Interviewer: The target is a glutaredoxin domain-containing protein from Candidatus Omnitrophica bacterium 4484_70.2.

Target sequence: MTNLKKDIYLKLMEEIILFSGEGCPACDEVKKHLKNPSRIKIVDVTKDEDYARLAFENDILAIPTVAIKTSDGIKKCELKFEGNTVKAKCGNKEIIL

Starting antibody Fv, numbered sequentially along each chain: VH: QVQLQQSGAELVRPGTSVKVSCKASGYSFTVFYMEWIKQRPGQGLEWIGVIDPINGKTNYNEKFRVKATLTADKSSSTAYMQLSSLTSDDSAVYFCARGDFKYWGQGTLVTVSA VL: DIVMTQAAPSVPVTPGESVSISCRSSKSLLDSDGDNELFWFLQRPGQSPQVLIYRASNRASGVPDRFSGSGSGTAFTLRISRVEAEDVGVYYCMQNIQFPLTFGSGTRLEIK

Predicted complex (target, then binder):
């Protein structure tokens, strides 16, 4: 069984999460513009109670939202569209999704 | 208020298995990774592996890949480490630590005796 | 695996004096964000390890300011100013830049 598989490894134990759900046109728009979808853990908060609770506990109260999980925990990112590219700004770090 | 409470000392026979628990309280259990560390008596620290409690994904030090199995139970906020096919080399104190290493359990002494 | 070397197995110190503990890594600990992924821990007798410094130079919450970390890349130093009796124990460095995570062999601080 593959466990902490590093399919999109940028930094040790860093994981990019897109919180999404069914019936969310804005979520669908983000998904259409992902350059590297295999590098992103896409979760459905309407179906996954564990990730829904994780989102709520970290003040992620709307979808779509991108966050980064590291050894320091979870950090909420700001989503921005620039043309056909969607980016996440996570503190001082900017990531092309 | 953050606390990692480990299960008590174990005295076990070679060839058996043991399961050490690490109960987390005072923080959101699934937000942080959980690490496991071995310390033989009077010796240094050795990293065993890490688990992400929300999805059960792990990464092991290759030295322990067959020896140790890490699991987590979200409903009880408890991480577990099972050690199999025990030998005297497994006699040690075992620690759990939160993924940022700011909080450690008190340690669980495992003694493997013929 | 990244080898973490603490050349001094023990360091005697007189209370009130300052001491430095060295740690070297076999590979650069500088990550893509410009952070050095290096921890310092203290393990007092009979206790669990306690983090003192993370990312080479950041003092963990509740750690006295007489502890400071410095260094970059492959060479790191923990400095303890005005050593107190409670500082007795074993000091470990650890890297968190690649799997497996690895610790130094430890440096025992002894009051003479």
């Amino acid at each position: 069984m593959t466990n902490l598989k590093k399919d999109i490894y940028l930094k040790l134990m860093e994981e990019i999460i897109l919180f999404s759900g069914e019936g969310c046109p804005a979520c669908d728009e983000v998904k259409k513009h992902l350059k590297n979808p295999s590098r992103i853990k896409i979760v459905d908060v309407t179906k996954d109670e564990d990730y829904a609770r994780l989102a709520f506990e970290n003040d992620i109260l709307a979808i779509p939202t991108v966050a980064i999980k590291t050894s320091d925990g979870i950090k909420k990112c700001e989503l921005k569209f620039e043309g056909n590219t969607v980016k996440a700004k996570c503190g001082n770090k900017e990531i092309i999704l | 208020q953050v606390q990692l409470q480990q299960s008590g000392a174990e005295l076990v026979r070679p060839g058996t298995s043991v399961k050490v628990s690490c109960k987390a309280s005072g923080y959101s259990f699934t937000v942080f990774y959980m690490e496991w560390i071995k310390q033989r008596p009077g010796q240094g620290l050795e990293w065993i592996g890490v688990i992400d409690p929300i999805n059960g994904k792990t990464n092991y030090n290759e030295k322990f890949r067959v020896k140790a199995t890490l699991t987590a139970d979200k409903s009880s906020s408890t991480a577990y480490m099972q050690l199999s096919s025990l030998t005297s080399d497994d006699s040690a104190v075992y620690f759990c630590a939160r993924g940022d290493f700011k909080y450690w359990g008190q340690g669980t002494l495992v003694t493997v005796s013929a | 695996d990244i080898v973490m070397t603490q050349a001094a197995p023990s360091v005697p110190v007189t209370p009130g004096e300052s001491v430095s503990i060295s740690c070297r890594s076999s590979k650069s600990l500088l990550d893509s964000d410009g952070d050095n992924e290096l921890f310092w821990f203290l393990q007092r007798p009979g206790q669990s390890p306690q983090v003192l410094i993370y990312r080479a130079s950041n003092r963990a919450s509740g750690v006295p300011d007489r502890f400071s970390g410095s260094g970059s890349g492959t060479a790191f130093t923990l400095r303890i100013s005005r050593v107190e009796a409670e500082d007795v124990g074993v000091y470990y460095c650890m890297q968190n830049i690649q799997f497996p995570l690895t610790f130094g062999s430890g440096t025992r601080l002894e009051i003479k």

All structures and effects on binding described here are computed predictions, not laboratory measurements.

The first step is VH G99D, in CDR-H3. What happens?

Designer: It is expected to reduce affinity. The glycine only grazes S71 in a target loop, and with aspartate there is no reliable prediction of how the antibody docks. There may be little room for a side chain here.

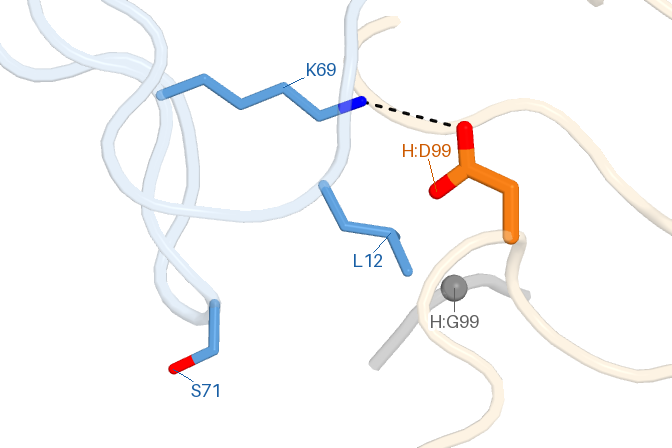
VH G99D near target L12, K69 and S71, with the old residue in gray, the new one in orange and target residues in blue. Throughout, dashed lines are the polar contacts of just the one model drawn; the description keeps to bonds found in a majority of the models.

Interviewer: What about the opposite charge, VH G99R?

Designer: Arginine is expected to reduce affinity sharply. The light touch on target S71 gives way to an uncertain complex. Since both charges lose to glycine, size or backbone flexibility seems more important than charge.

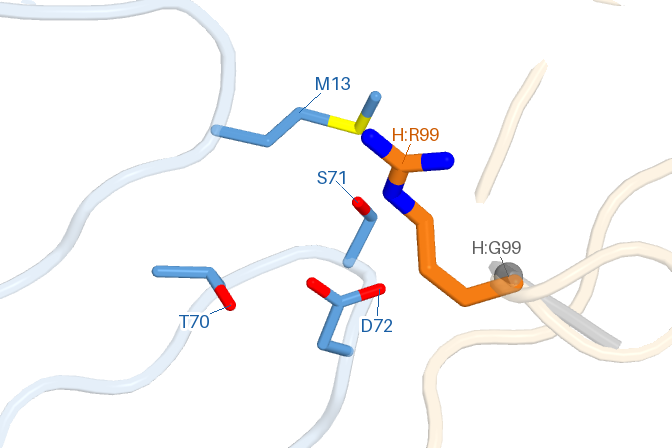
VH G99R overlaid on the baseline pose, with target M13, T70, S71 and D72.

Interviewer: And VH G99E together with VH N59S, in CDR-H2?

Designer: The pair is expected to reduce affinity. VH N59 has no consistent target partner, VH G99 just brushes target S71, and the variant cannot be placed reliably. Losing the glycine is a plausible cause, but the serine's effect is not separated from it.

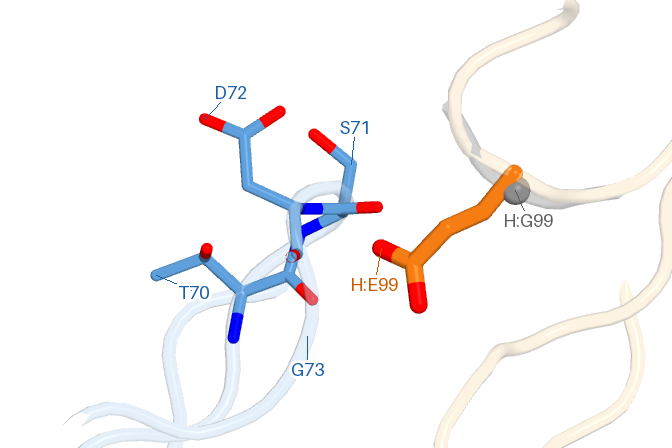
VH G99E overlaid on the baseline pose, beside target T70 through G73.

Interviewer: How does VL F99W, in CDR-L3, fare?

Designer: A large reduction in affinity is expected. Phenylalanine rests against L12 and M13, hydrophobic residues in another target loop. Tryptophan leaves the docking unresolved, perhaps because its double ring is too bulky there.

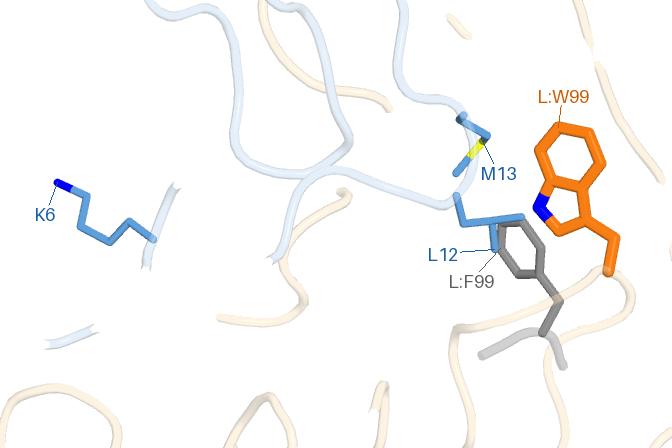
VL F99W with target K6, L12 and M13.

Interviewer: What does VH G99Q do?

Designer: It is expected to reduce affinity greatly. Where glycine sits lightly against target S71, glutamine yields no dependable arrangement. It is uncharged, which strengthens the inference that this position needs glycine's smallness or flexibility.

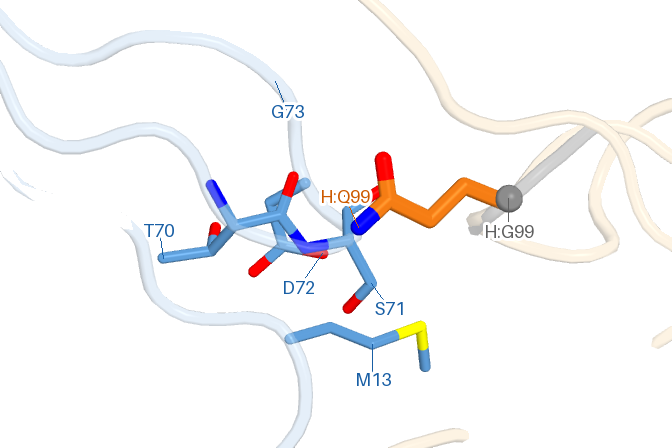
VH G99Q overlaid on the baseline pose, with target M13 and T70 through G73.

Interviewer: And VH S28T, in CDR-H1?

Designer: That is expected to reduce affinity substantially. Serine hydrogen bonds to E57 on a target helix. Threonine keeps a hydroxyl, yet the complex becomes uncertain. Its extra methyl might disturb the bond's geometry, but no contacts are available to confirm that.

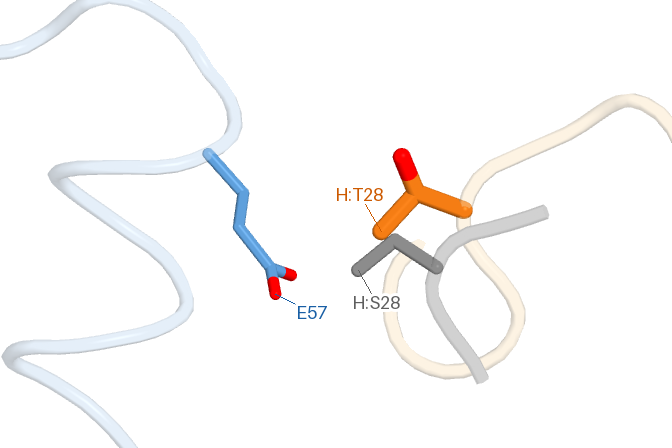
VH S28T beside target E57.

Interviewer: What comes of pairing VH F32G in CDR-H1 with VH T58D in CDR-H2?

Designer: Together they are expected to reduce affinity. The phenylalanine lies against target D72 and G73, while the threonine has no lasting contact. The variant has no clear docking. Removing the ring probably costs packing, though the new charge could also matter.

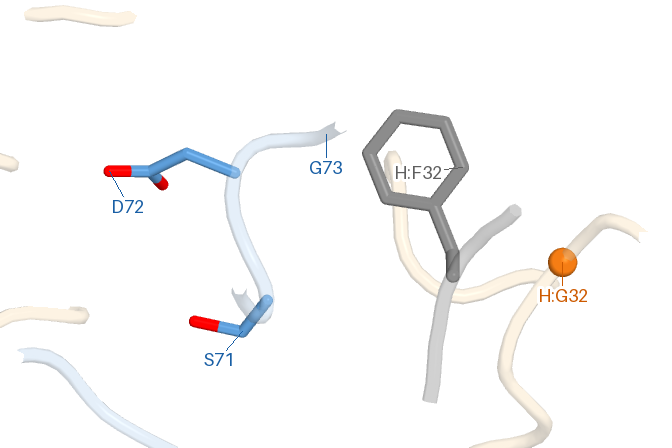
VH F32G with target S71, D72 and G73.

Interviewer: What about VH N59D alone?

Designer: Expect a steep reduction in affinity. The asparagine does not steadily engage the target, and aspartate gives no trustworthy complex, so the contacts do not explain this result.

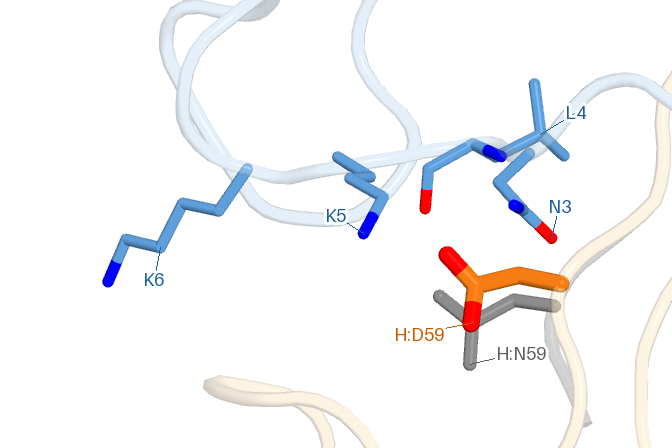
VH N59D with target N3, L4, K5 and K6.

Interviewer: VH D52R reverses a charge in CDR-H2. With what result?

Designer: It is expected to reduce affinity severely. The aspartate forms a salt bridge with K69 on a target strand, despite lying near the acidic target E15. Arginine might suit E15 but would probably repel K69, and its variant finds no convincing placement.

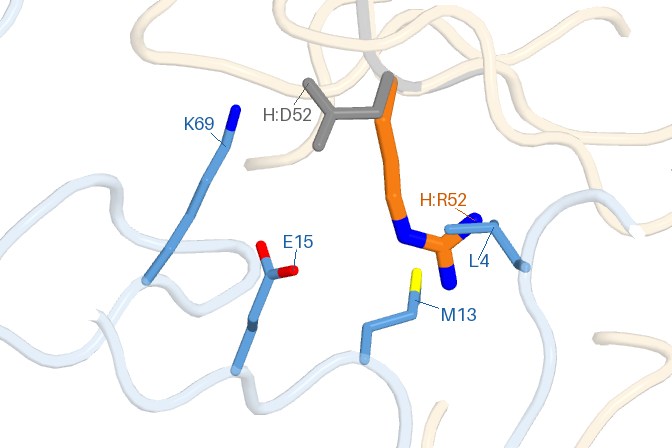
VH D52R overlaid on the baseline pose, with target M13, E15 and K69.

Interviewer: How about VH Y33N, in CDR-H1?

Designer: This is expected to reduce affinity by a wide margin. Tyrosine hydrogen bonds to the backbone of target M13 and nestles against M13, K69, T70 and S71. Asparagine is probably too short to span those two stretches of the target, and the docking becomes doubtful.

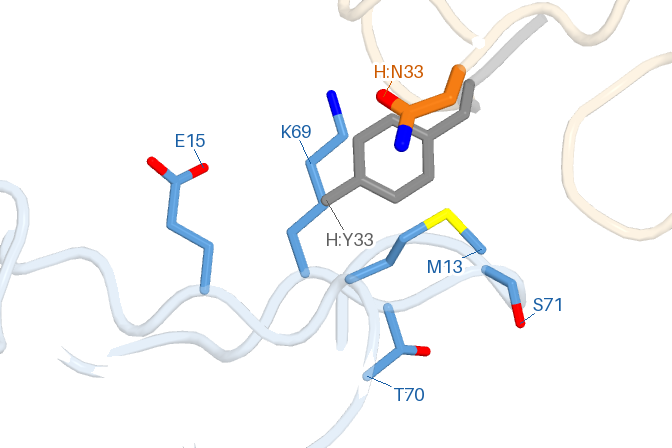
VH Y33N overlaid on the baseline pose, with target M13, K69, T70 and S71.

Interviewer: The next step combines VH F32N with VL I97F, in CDR-L3. What is the outcome?

Designer: Greatly reduced affinity is expected. In the baseline, VH F32 covers target D72 and G73, and VL I97 skims target L12. The variant has no settled orientation. Both steps that remove the VH F32 ring lose ground, which suggests it matters, but neither isolates it.

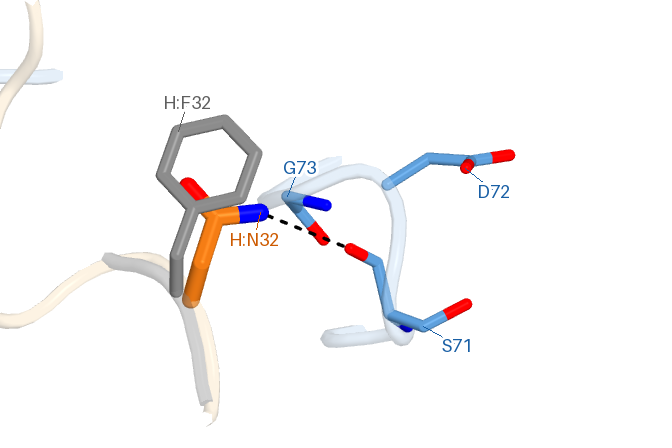
VH F32N with target S71, D72 and G73.

Interviewer: And VH N55L, in CDR-H2, with VL I97M?

Designer: They are expected to reduce affinity strongly. The original residues make only glancing contact, with target Y51 and L12 respectively, and the new complex is unresolved. Such faint contacts explain neither the size of the loss nor which substitution causes it.

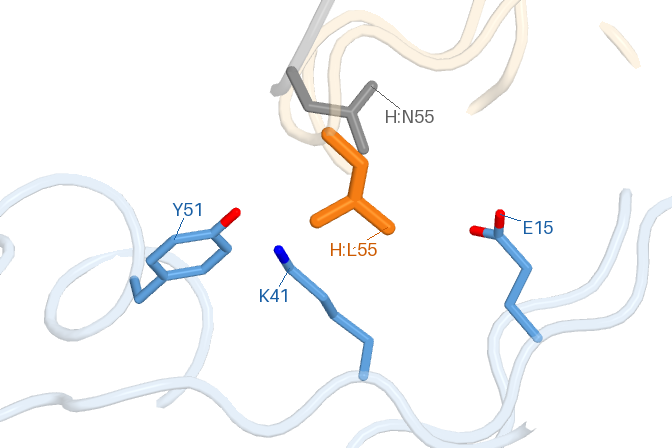
VH N55L with target E15, K41 and Y51.

Interviewer: What happens with VH I54Y, also in CDR-H2?

Designer: Tyrosine is expected to reduce affinity markedly. Isoleucine fits against D50, Y51 and L54 on the target's helical surface. The larger ring may crowd that patch, though the variant's placement is too uncertain to show it. The baseline is still the starting design.

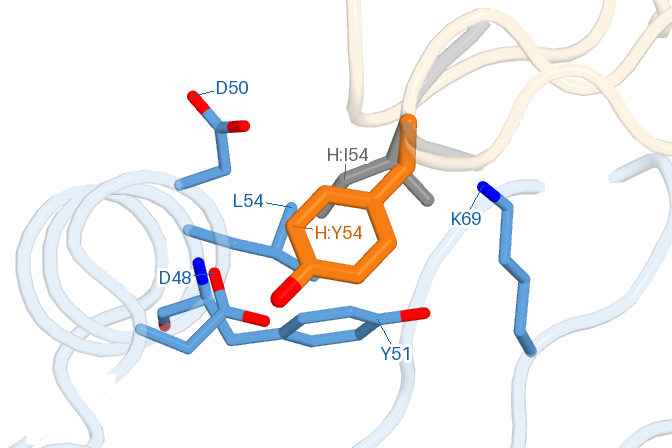
VH I54Y overlaid on the baseline pose, with target D50, Y51 and L54.

Interviewer: What about VL D35E and VL E37Y together, in CDR-L1?

Designer: The pair is expected to enhance affinity, and both enter the baseline. VL D35 forms a salt bridge with target K11, whereas the glutamate only grazes target N92. VL E37 brushes K11, and its tyrosine replacement has no consistent contact in this prediction.

The antibody also shifts, so VL D33 loses its packing and salt bridge with target K11 but escapes the like charge of target E14. Easing the crowding of negative charges may help, but the contacts do not clearly explain the gain, and neither substitution can be credited alone.

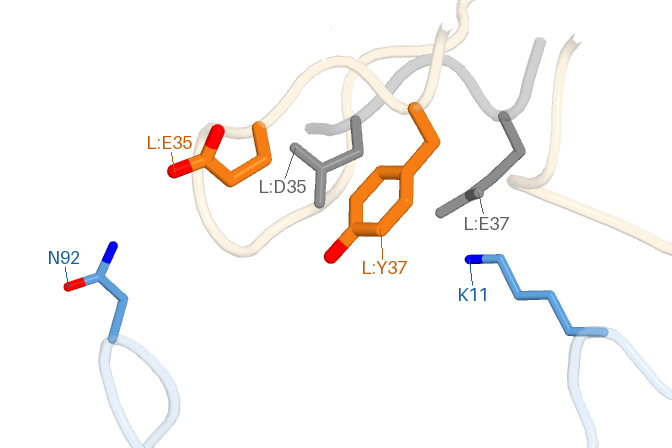
VL E37Y and VL D35E with target K11 and N92.

Interviewer: On that baseline, what does VL F99H do?

Designer: Histidine is expected to enhance affinity, and it is carried forward. Phenylalanine touches target L12 and M13. Histidine keeps L12, while VH N59 now settles against M13. Given the tryptophan result, a smaller, more polar ring may fit this loop better.

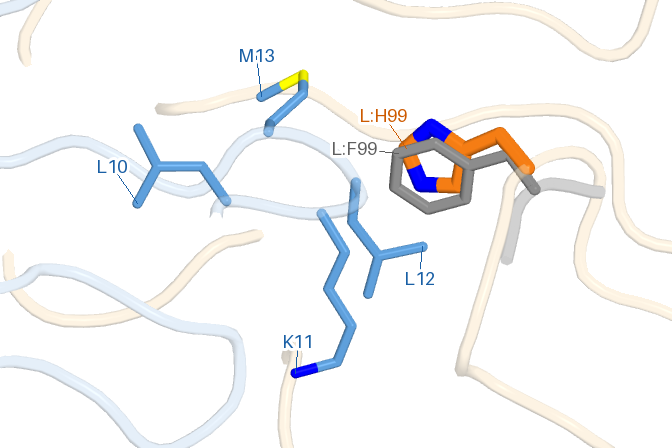
VL F99H with target L10, K11, L12 and M13.

Interviewer: How does VH D100S in CDR-H3 fare alongside VL D31G in CDR-L1?

Designer: This step is expected to reduce affinity heavily, so neither is kept. Serine preserves the aspartate's hydrogen bond to target S71, which runs between backbones. Glycine, however, gives up VL D31's salt bridge to target K11 and its packing against target Y9 and K11. VL Y37, which does lean on K11 in the current baseline, loses that contact too.

In exchange, VL Q98 meets target K11, and VL H99 gains a backbone hydrogen bond to K11 and contact with target M13. These apparently fail to compensate. The lost salt bridge is a likely cause, although the substitutions are not separated.

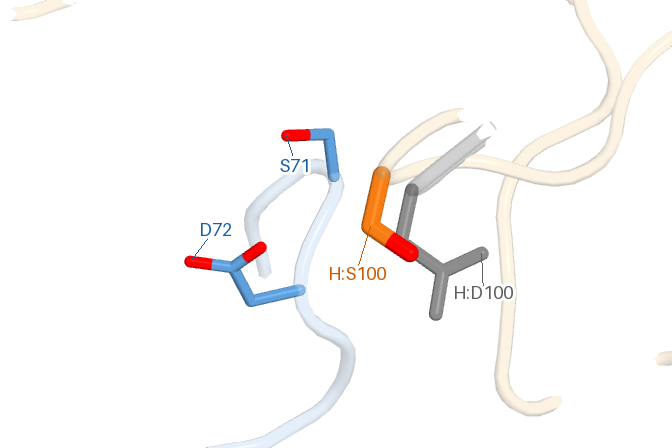
VH D100S with target S71 and D72.

Interviewer: And VH D52A?

Designer: A major reduction in affinity is expected. Alanine removes both the possible repulsion from target E15 and the salt bridge to target K69, and no reliable complex emerges. Taken with the arginine result, this suggests the bridge is worth more than the repulsion costs.

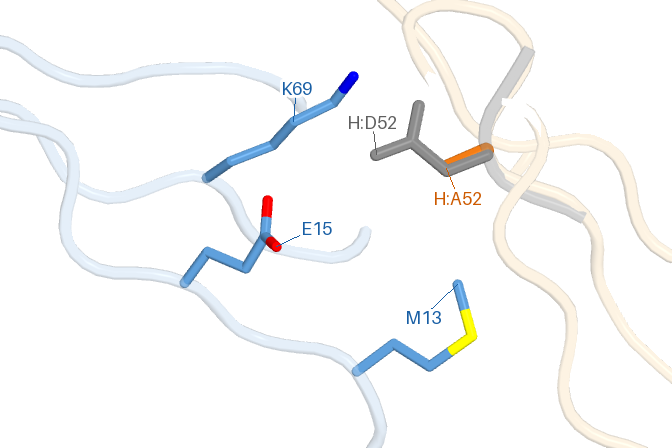
VH D52A overlaid on the baseline pose, with target M13, E15 and K69.

Interviewer: What about VH V31T, in CDR-H1?

Designer: It is expected to enhance affinity and joins the baseline. Valine lies against target L54 and G73. Threonine contacts G73 and I74 and adds a hydrogen bond to N58 on the target helix. Elsewhere, VH S28 gains packing against target E57, and VL H99 against target M13. Threonine has nearly valine's shape, so it plausibly fills the same space while offering a hydroxyl to a polar neighbor.

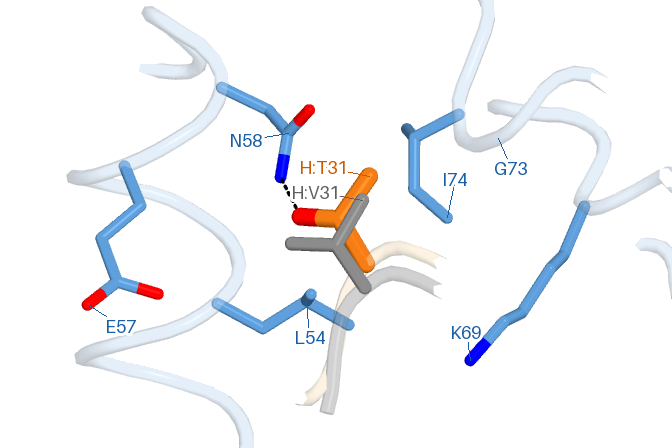
VH V31T with target L54, E57, N58, G73 and I74.

Interviewer: Which design comes out best overall?

Designer: The one carrying VH V31T with VL D35E, E37Y and F99H. Together they are expected to enhance affinity greatly over the start, and the interface is predicted with confidence.

Final sequence: VH: QVQLQQSGAELVRPGTSVKVSCKASGYSFTTFYMEWIKQRPGQGLEWIGVIDPINGKTNYNEKFRVKATLTADKSSSTAYMQLSSLTSDDSAVYFCARGDFKYWGQGTLVTVSA VL: DIVMTQAAPSVPVTPGESVSISCRSSKSLLDSDGENYLFWFLQRPGQSPQVLIYRASNRASGVPDRFSGSGSGTAFTLRISRVEAEDVGVYYCMQNIQHPLTFGSGTRLEIK

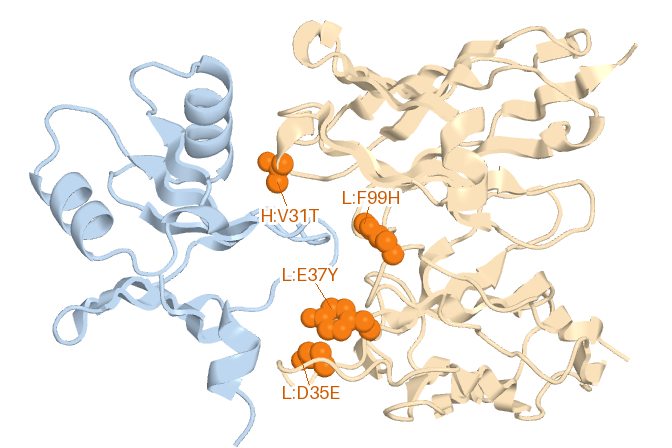
The final complex, with the target in pale blue, the antibody in pale orange and side chains that differ from the start as orange spheres.

Interviewer: So what does this target want from a binder?

Designer: Along target K69 through G73, the predictions favor aromatic rings at VH F32 and Y33, an acid at VH D52 for target K69, and glycine at VH 99. The modelled interface also retains a salt bridge from VL R55 to target D72, and backbone hydrogen bonds from VH T30 and D100 to target K69 and S71 respectively.

On the target helix, they favor small hydroxyl side chains, with VH S28 for target E57 and VH T31 for target N58. Beside these, the compact, hydrophobic VH I54 covers target D50, Y51 and L54, and framework residue VH K74 pairs with D50.

At the target's K11 to M13 loop, they favor a modest ring such as VL H99 and probably an acid at VL D31 for target K11, with VL Y37 and I97 packed against that lysine.

The predictions argue against adding a long or charged side chain at VH 99, introducing bulkier rings at VH 54 or VL 99, shortening VH Y33, removing the acid at VH 52 or adding one at VH 59. Even a conservative substitution depends on its site: threonine is expected to enhance affinity at VH 31 and to reduce it sharply at VH 28.